# Nanobody mutations against a HigA-family antidote protein

Target, a bacterial addiction module antidote protein of the HigA family: MTDQLPNIHPGEILFEDFIEPLGLTKNALANAIGVPATRIGEITRGARAITADTDIRLSRFLGTSEGYWLRLQNAYDLEQARRRGRYDGIRPRAA

Starting nanobody (VHH): EVQLVESGGGLVQPGRSLTLSCAASGFPVYRHPVGWYRQAPGKQRELVAAIWIDSTDYADSVKGRFTISRDNAKNSIYLQMNSLRPEDTALYYCAKAVFLGGAGFRGGRITYWGQGTQVTVSS

Modelled complex:
């Protein structure tokens, strides 16, 4: 039903709401939080998940609450799984 | 380009209801902290209600009377205001936060504001 809406990777939000508006480069962000520049590149193009370690590093530098990025990642992962649609055979345990 | 367009304000009698709408463009409302703020004459803007993913927050003064909701397909948020009181009189703004800070919705930084829609509650 809602498969036509984009599933937004948290890396897209990181780039559009933080990196670009703050005038940072991906390299500058990576240096500021102590990670390889390739990690930021992979995250921003949606190829790499944001882990708890990265969330904490981003929170210290950008001022986001701890867990902000993890919550976005969780929403992305659940929607990706739902779009694959292979859960029909699982029945709930009787309540 | 981010745009937020409020509608639905007006003059109403105390005890009545009103629904505000905010049509957003330039970002998906279902992944960003968004909400309603209001500014009464001579006061600072204050949070009324906010929504992010599956979390909501309300100002104490509106709990039980106001409800925020989101329509993802229309990229819109709404504020259902019931049991309106004269002290609810204010300019109501739709807003997008950059992020949630340590105090949740109250600690976030607002980056985009709509132009506001006036709600006036008078006998």
């Amino acid at each position: 039903m809602t498969d036509q809406l984009p599933n937004i990777h948290p890396g897209e939000i990181l780039f559009e709401d933080f990196i670009e508006p703050l005038g940072l480069t991906k390299n500058a962000l990576a240096n500021a939080i102590g990670v390889p520049a390739t990690r930021i590149g992979e995250i921003t193009r949606g190829a790499r998940a944001i882990t708890a370690d990265t969330d904490i590093r981003l929170s210290r530098f950008l001022g986001t609450s701890e867990g902000y990025w993890l919550r976005l990642q969780n929403a992305y992962d659940l929607e990706q799984a739902r779009r694959r649609g292979r859960y029909d055979g699982i029945r709930p345990r009787a309540a | 380009e981010v745009q937020l367009v409020e509608s639905g304000g007006g003059l109403v009698q105390p005890g009545r209801s009103l629904t505000l709408s905010c049509a957003a463009s330039g970002f998906p409302v279902y992944r960003h902290p968004v909400g309603w703020y209001r500014q009464a004459p001579g006061k600072q803007r204050e949070l009324v209600a906010a929504i992010w993913i599956d979390s909501t927050d309300y100002a104490d003064s509106v709990k039980g009377r106001f409800t925020i909701s989101r329509d993802n397909a229309k990229n819109s948020i709404y504020l259902q205001m019931n049991s309106l009181r004269p002290e609810d009189t204010a300019l109501y703004y739709c807003a997008k936060a950059v992020f949630l800070g340590g105090a949740g919705f109250r600690g976030g930084r607002i980056t985009y504001w709509g132009q506001g829609t006036q709600v006036t509650v008078s006998s």

The site spans target helices and loops. CDR1 meets the target's L5–I8 loop, I13 and D17, while CDR2 lies against target Y68, R71 and L72. CDR3 reaches target D17, F18, the G63–S65 loop and Y68. Numbering runs sequentially along each chain, without an antibody scheme. All structures and binding outcomes here are computed predictions, not experimental measurements.

## Trial 1: Y30R

Y30R is expected to bind about as well as the starting design, which remains the running best. Arginine keeps tyrosine's contact with target L5 and its hydrogen bond to the P6 backbone. It adds packing against target I8, while CDR3 both gains and loses contacts.

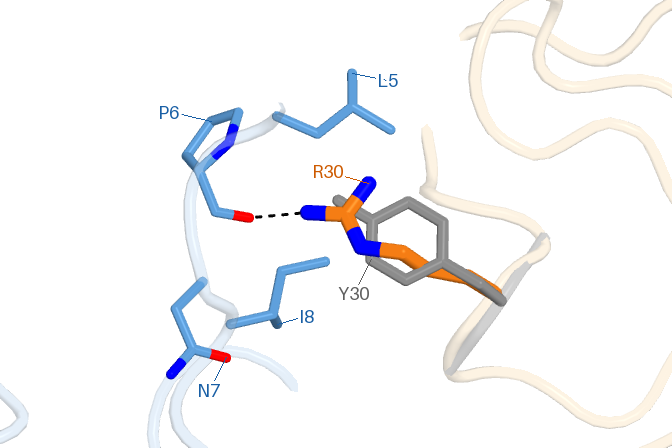
Y30R beside target L5, P6, N7 and I8, with the old side chain gray, the new one orange and target residues blue. These views use one predicted model apiece and draw its polar contacts as dashes; a bond that most other predictions lack is treated as absent in the text.

## Trial 2: D54G

Predicted binding is essentially unchanged by D54G, so it is not kept. Aspartate and glycine both only graze target R71, suggesting that this CDR2 side chain contributes little in the starting design.

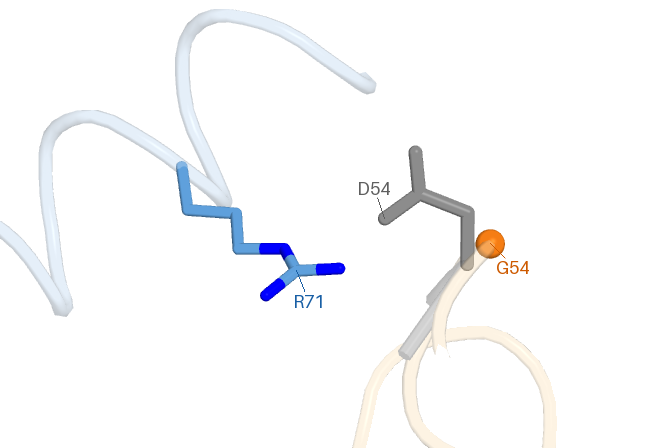
D54G near target R71.

## Trial 3: K96Y

K96Y is expected to be a far weaker binder and is dropped. The CDR3 lysine forms a salt bridge with target D17, which neutral, bulky tyrosine cannot reproduce. That loss is a plausible cause, though the variant cannot be placed reliably on the target.

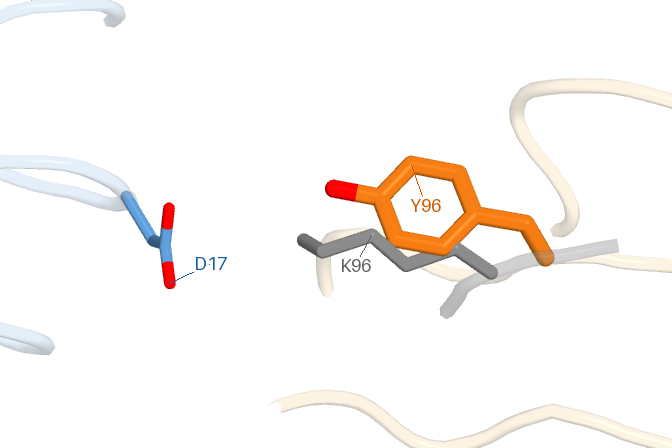
K96Y with target D17.

## Trial 4: H32N

H32N leaves expected binding about level, and the starting design stays. Histidine rests against target I13 and hydrogen-bonds to D17, whereas the smaller asparagine hardly reaches either. Those histidine contacts therefore seem dispensable.

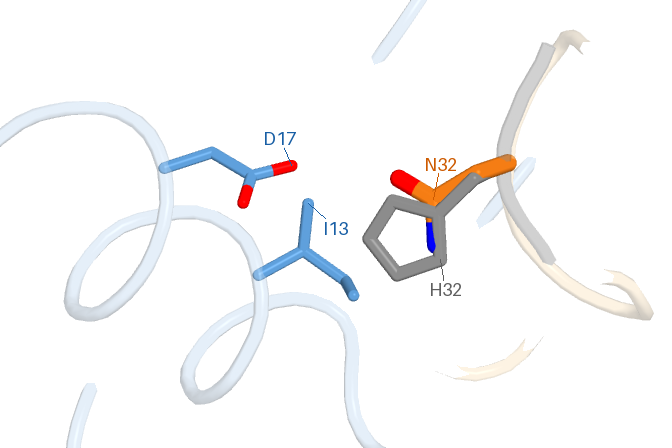
H32N with target I13 and D17.

## Trial 5: I53Y+S55P+F99M

I53Y+S55P+F99M is expected to give a weaker binder and is set aside. Beforehand, binder I53 touches target R71 and L72, binder S55 hydrogen-bonds to that R71, and binder F99 covers target F18, G63, T64 and Y68. Proline lacks serine's hydroxyl, but the new binding geometry is uncertain and no single mutation can be blamed.

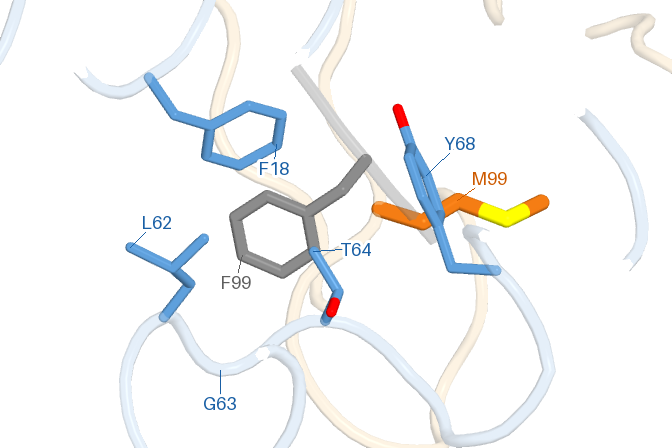
F99M with target F18, L62, G63, T64 and Y68.

## Trial 6: I53L

With I53L, the nanobody is expected to be a stronger binder and becomes the running best. Both isomers pack from CDR2 against target R71 and L72. Leucine branches farther from the backbone and may fit better, although these unchanged contacts do not establish why. Elsewhere, binder G101 gains a hydrogen bond to target S65 as binder L100 loses its backbone pairing there.

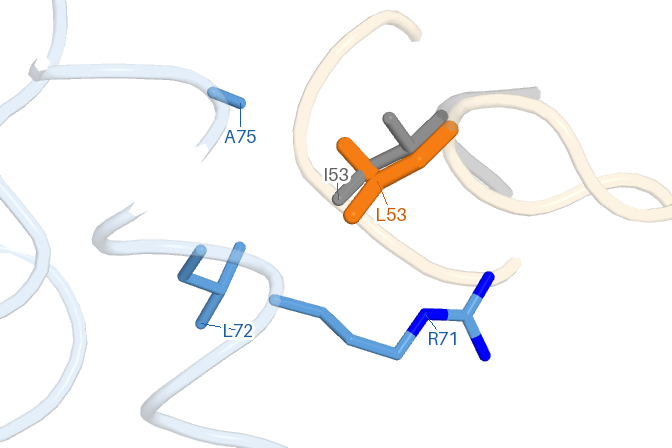
I53L with target R71, L72 and A75.

## Trial 7: W52Y+L53F+D54S

A far weaker binder is expected from W52Y+L53F+D54S, so the I53L design stays. In that design, binder W52 spans target Y68, R71 and L72, binder L53 packs alongside, and binder D54 now forms a salt bridge with target R71. Reshaping this surface while removing its charge may spoil the fit, but the variant has no reliable placement and the effects cannot be separated.

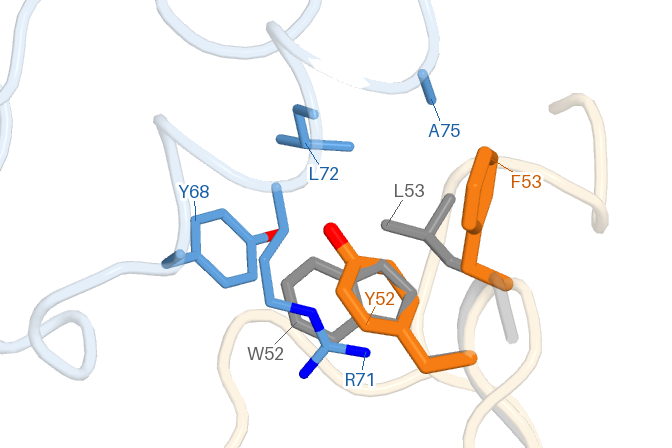
L53F and W52Y laid onto the earlier design's pose, with target Y68, R71, L72 and A75.

## Trial 8: H32R

H32R is expected to make a stronger binder and joins I53L in the running best. Where histidine touches target I13 and hydrogen-bonds to D17, arginine forms salt bridges with both E16 and D17. Its reach and positive charge probably suit this acidic patch better than histidine or asparagine does.

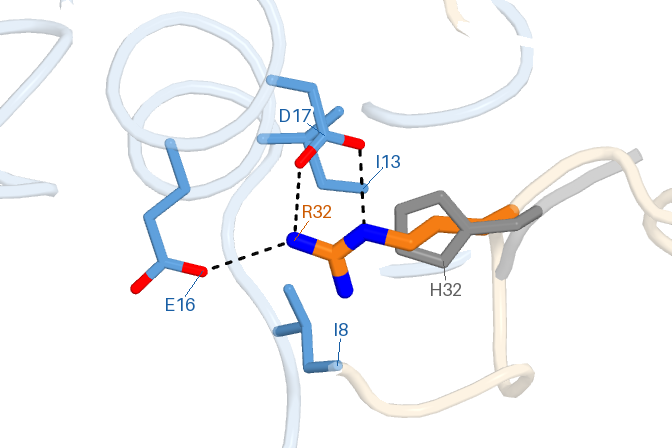
H32R with target I8, I13, E16 and D17.

## Trial 9: L100T

L100T yields a predicted weaker binder and is not retained here. The CDR3 leucine only brushes target G63, T64 and S65, while threonine settles against G63. These contacts do not explain the decline.

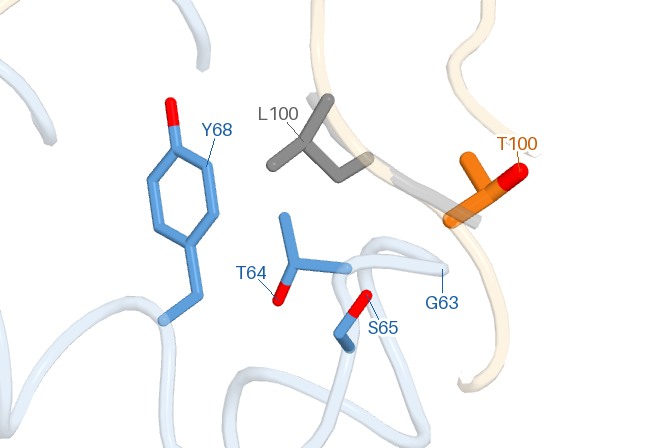
L100T with target G63, T64, S65 and Y68.

## Trial 10: P28S

P28S is expected to be a comparable binder, leaving the running best unchanged. The CDR1 proline leans on target I8, which serine scarcely meets, so this packing appears to matter little.

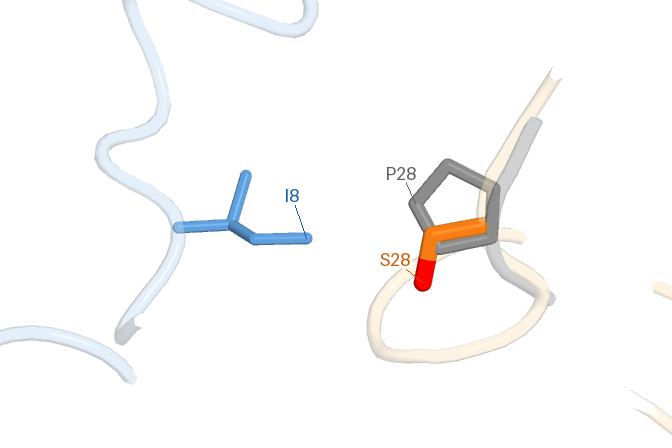
P28S beside target I8.

## Trial 11: R31Y

R31Y is expected to be a much weaker binder and is rejected. Tyrosine preserves the hydrogen bond to target N7 and packs against I8, but loses arginine's bonds to the target's I8 and A75 backbones and its packing with A75. Neighbouring binder Y30 also loses contact with target L5 and I8. Arginine's several hydrogen-bond donors may help seat CDR1.

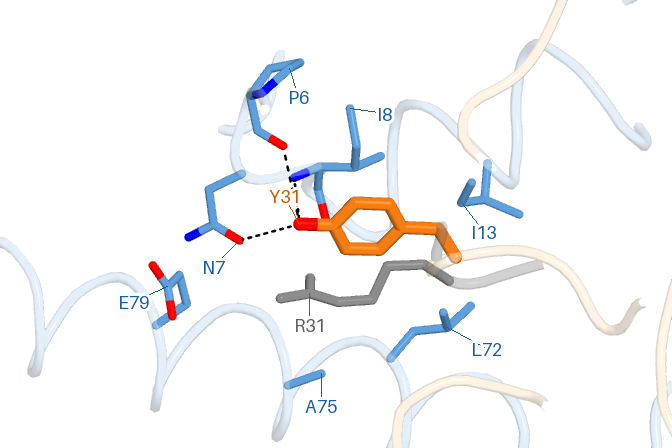
R31Y with target P6, N7, I8, I13, L72, A75 and E79.

## Trial 12: Y30R+F99L+L100T

Y30R+F99L+L100T is expected to be a stronger binder, and all three mutations enter the running best. Binder R30 keeps tyrosine's packing with target L5 and I8 and adds a hydrogen bond to the P6 backbone. Binder F99 by now only skims target G63 and T64, whereas its leucine replacement pairs backbone to backbone with target S65 and rests against Y68. Binder T100 again meets target G63.

Alone, Y30R is neutral in the starting design and L100T is unfavorable. F99L is never isolated, so the gain could reflect that mutation or the combination.

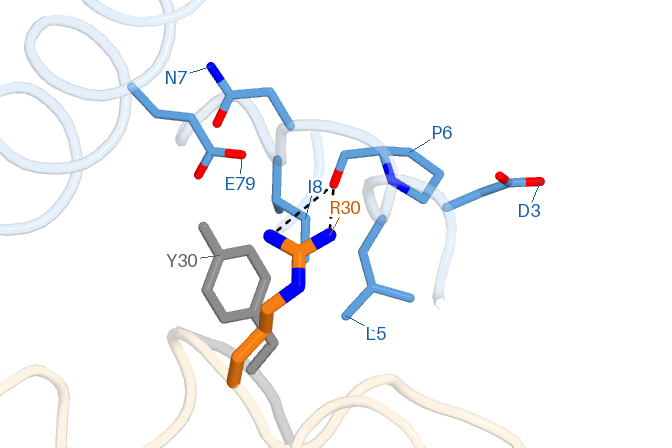
Y30R with target D3, L5, P6, N7, I8 and E79.

## Trial 13: A103F

The prediction for A103F is a weaker binder, so alanine stays. Neither CDR3 residue holds a lasting contact with the target. The large ring might disturb the loop, but the contacts offer no explanation.

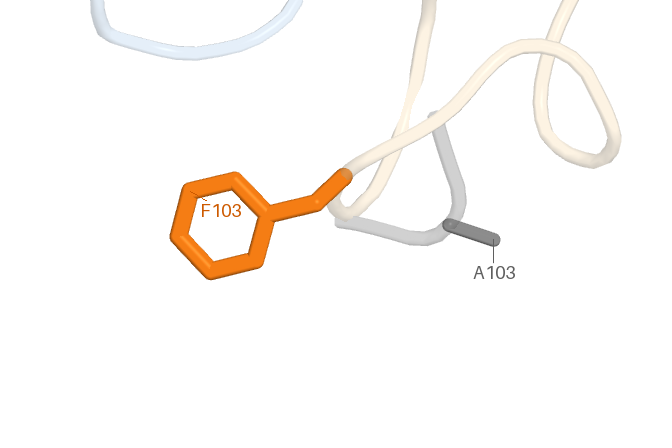
A103F, with the old binder laid onto the new pose and no target residue close enough to draw.

## Trial 14: R31Y

R31Y, now beside binder R30, is expected to be a weaker binder and is discarded. Tyrosine retains the hydrogen bond to target N7 and packing with I8 and A75, but not the bond to the I8 backbone. Binder R30 trades its contact with target I8 for a salt bridge to E79. Both R31Y trials lose that backbone bond and disturb position 30, suggesting a shared cause.

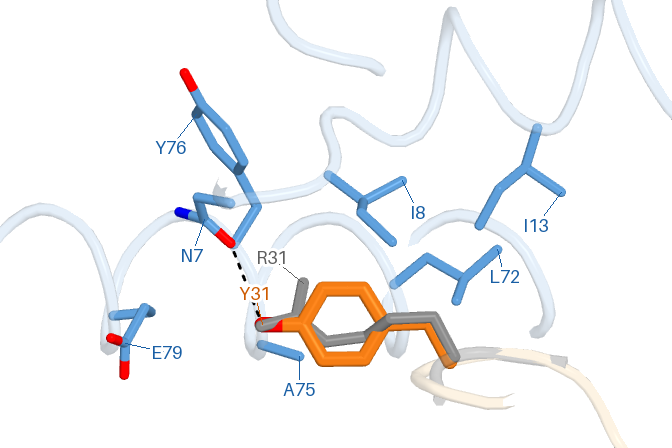
R31Y with target N7, I8, I13, L72, A75, Y76 and E79.

## Trial 15: G108A

A stronger binder is expected from G108A, which becomes the running best. Neither glycine nor alanine steadily touches the target, so contacts do not account for the gain. Alanine may restrict CDR3 flexibility in a helpful way.

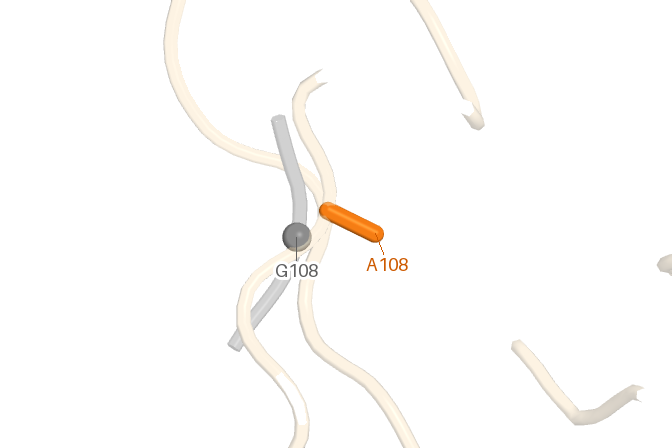
G108A, with no target residue close enough to draw.

## Trial 16: L99Y

L99Y is expected to produce a weaker binder, and leucine is kept. Tyrosine still lies against target Y68 but loses the backbone hydrogen bonds to S65. Binder P33 and V98 also lose their packing with target Y68, and binder S55 its bond to target R71. The larger side chain may displace the surrounding loops.

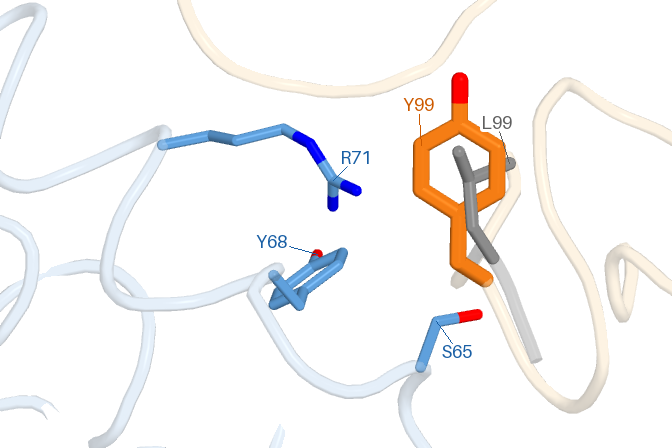
L99Y with target S65, Y68 and R71.

## The resulting design: Y30R+H32R+I53L+F99L+L100T+G108A

The overall best is expected to be a far stronger binder than the start: EVQLVESGGGLVQPGRSLTLSCAASGFPVRRRPVGWYRQAPGKQRELVAAIWLDSTDYADSVKGRFTISRDNAKNSIYLQMNSLRPEDTALYYCAKAVLTGGAGFRGARITYWGQGTQVTVSS

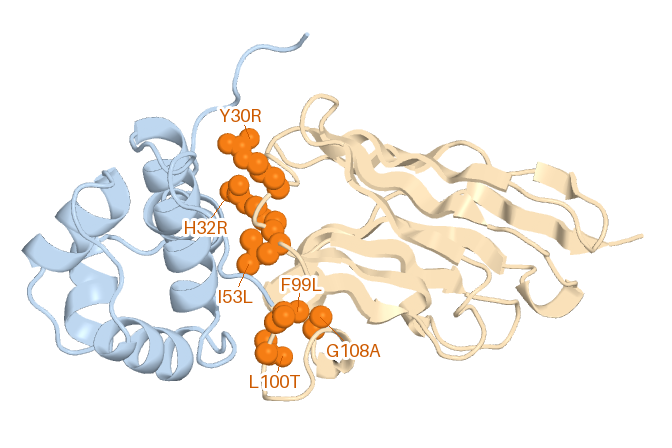
The whole final complex, with the target pale blue, the binder pale orange and side chains that differ from the start as orange spheres.

## What this target wants

The predictions favor long, positive side chains facing the target's acidic patch: binder R32 pairs with target E16 and D17, and binder K96 with D17. Along the target's L5–I8 loop, they favor arginine at binder position 31 for hydrogen bonding and packing, while position 30 accepts tyrosine or arginine.

Around target Y68, R71 and L72, the favored CDR2 presents aromatic W52, aliphatic L53 and hydrogen-bonding S55. In CDR3, the modest hydrophobic side chains of V98 and L99 meet target Y68, while the backbone of binder positions 99–101 bonds to target S65. Away from direct contact, alanine is preferred over glycine at binder position 108.

The predictions argue against tyrosine at binder positions 31, 96 and 99, phenylalanine at 103, L100T on its own, and both combinations that put an aromatic ring at 53.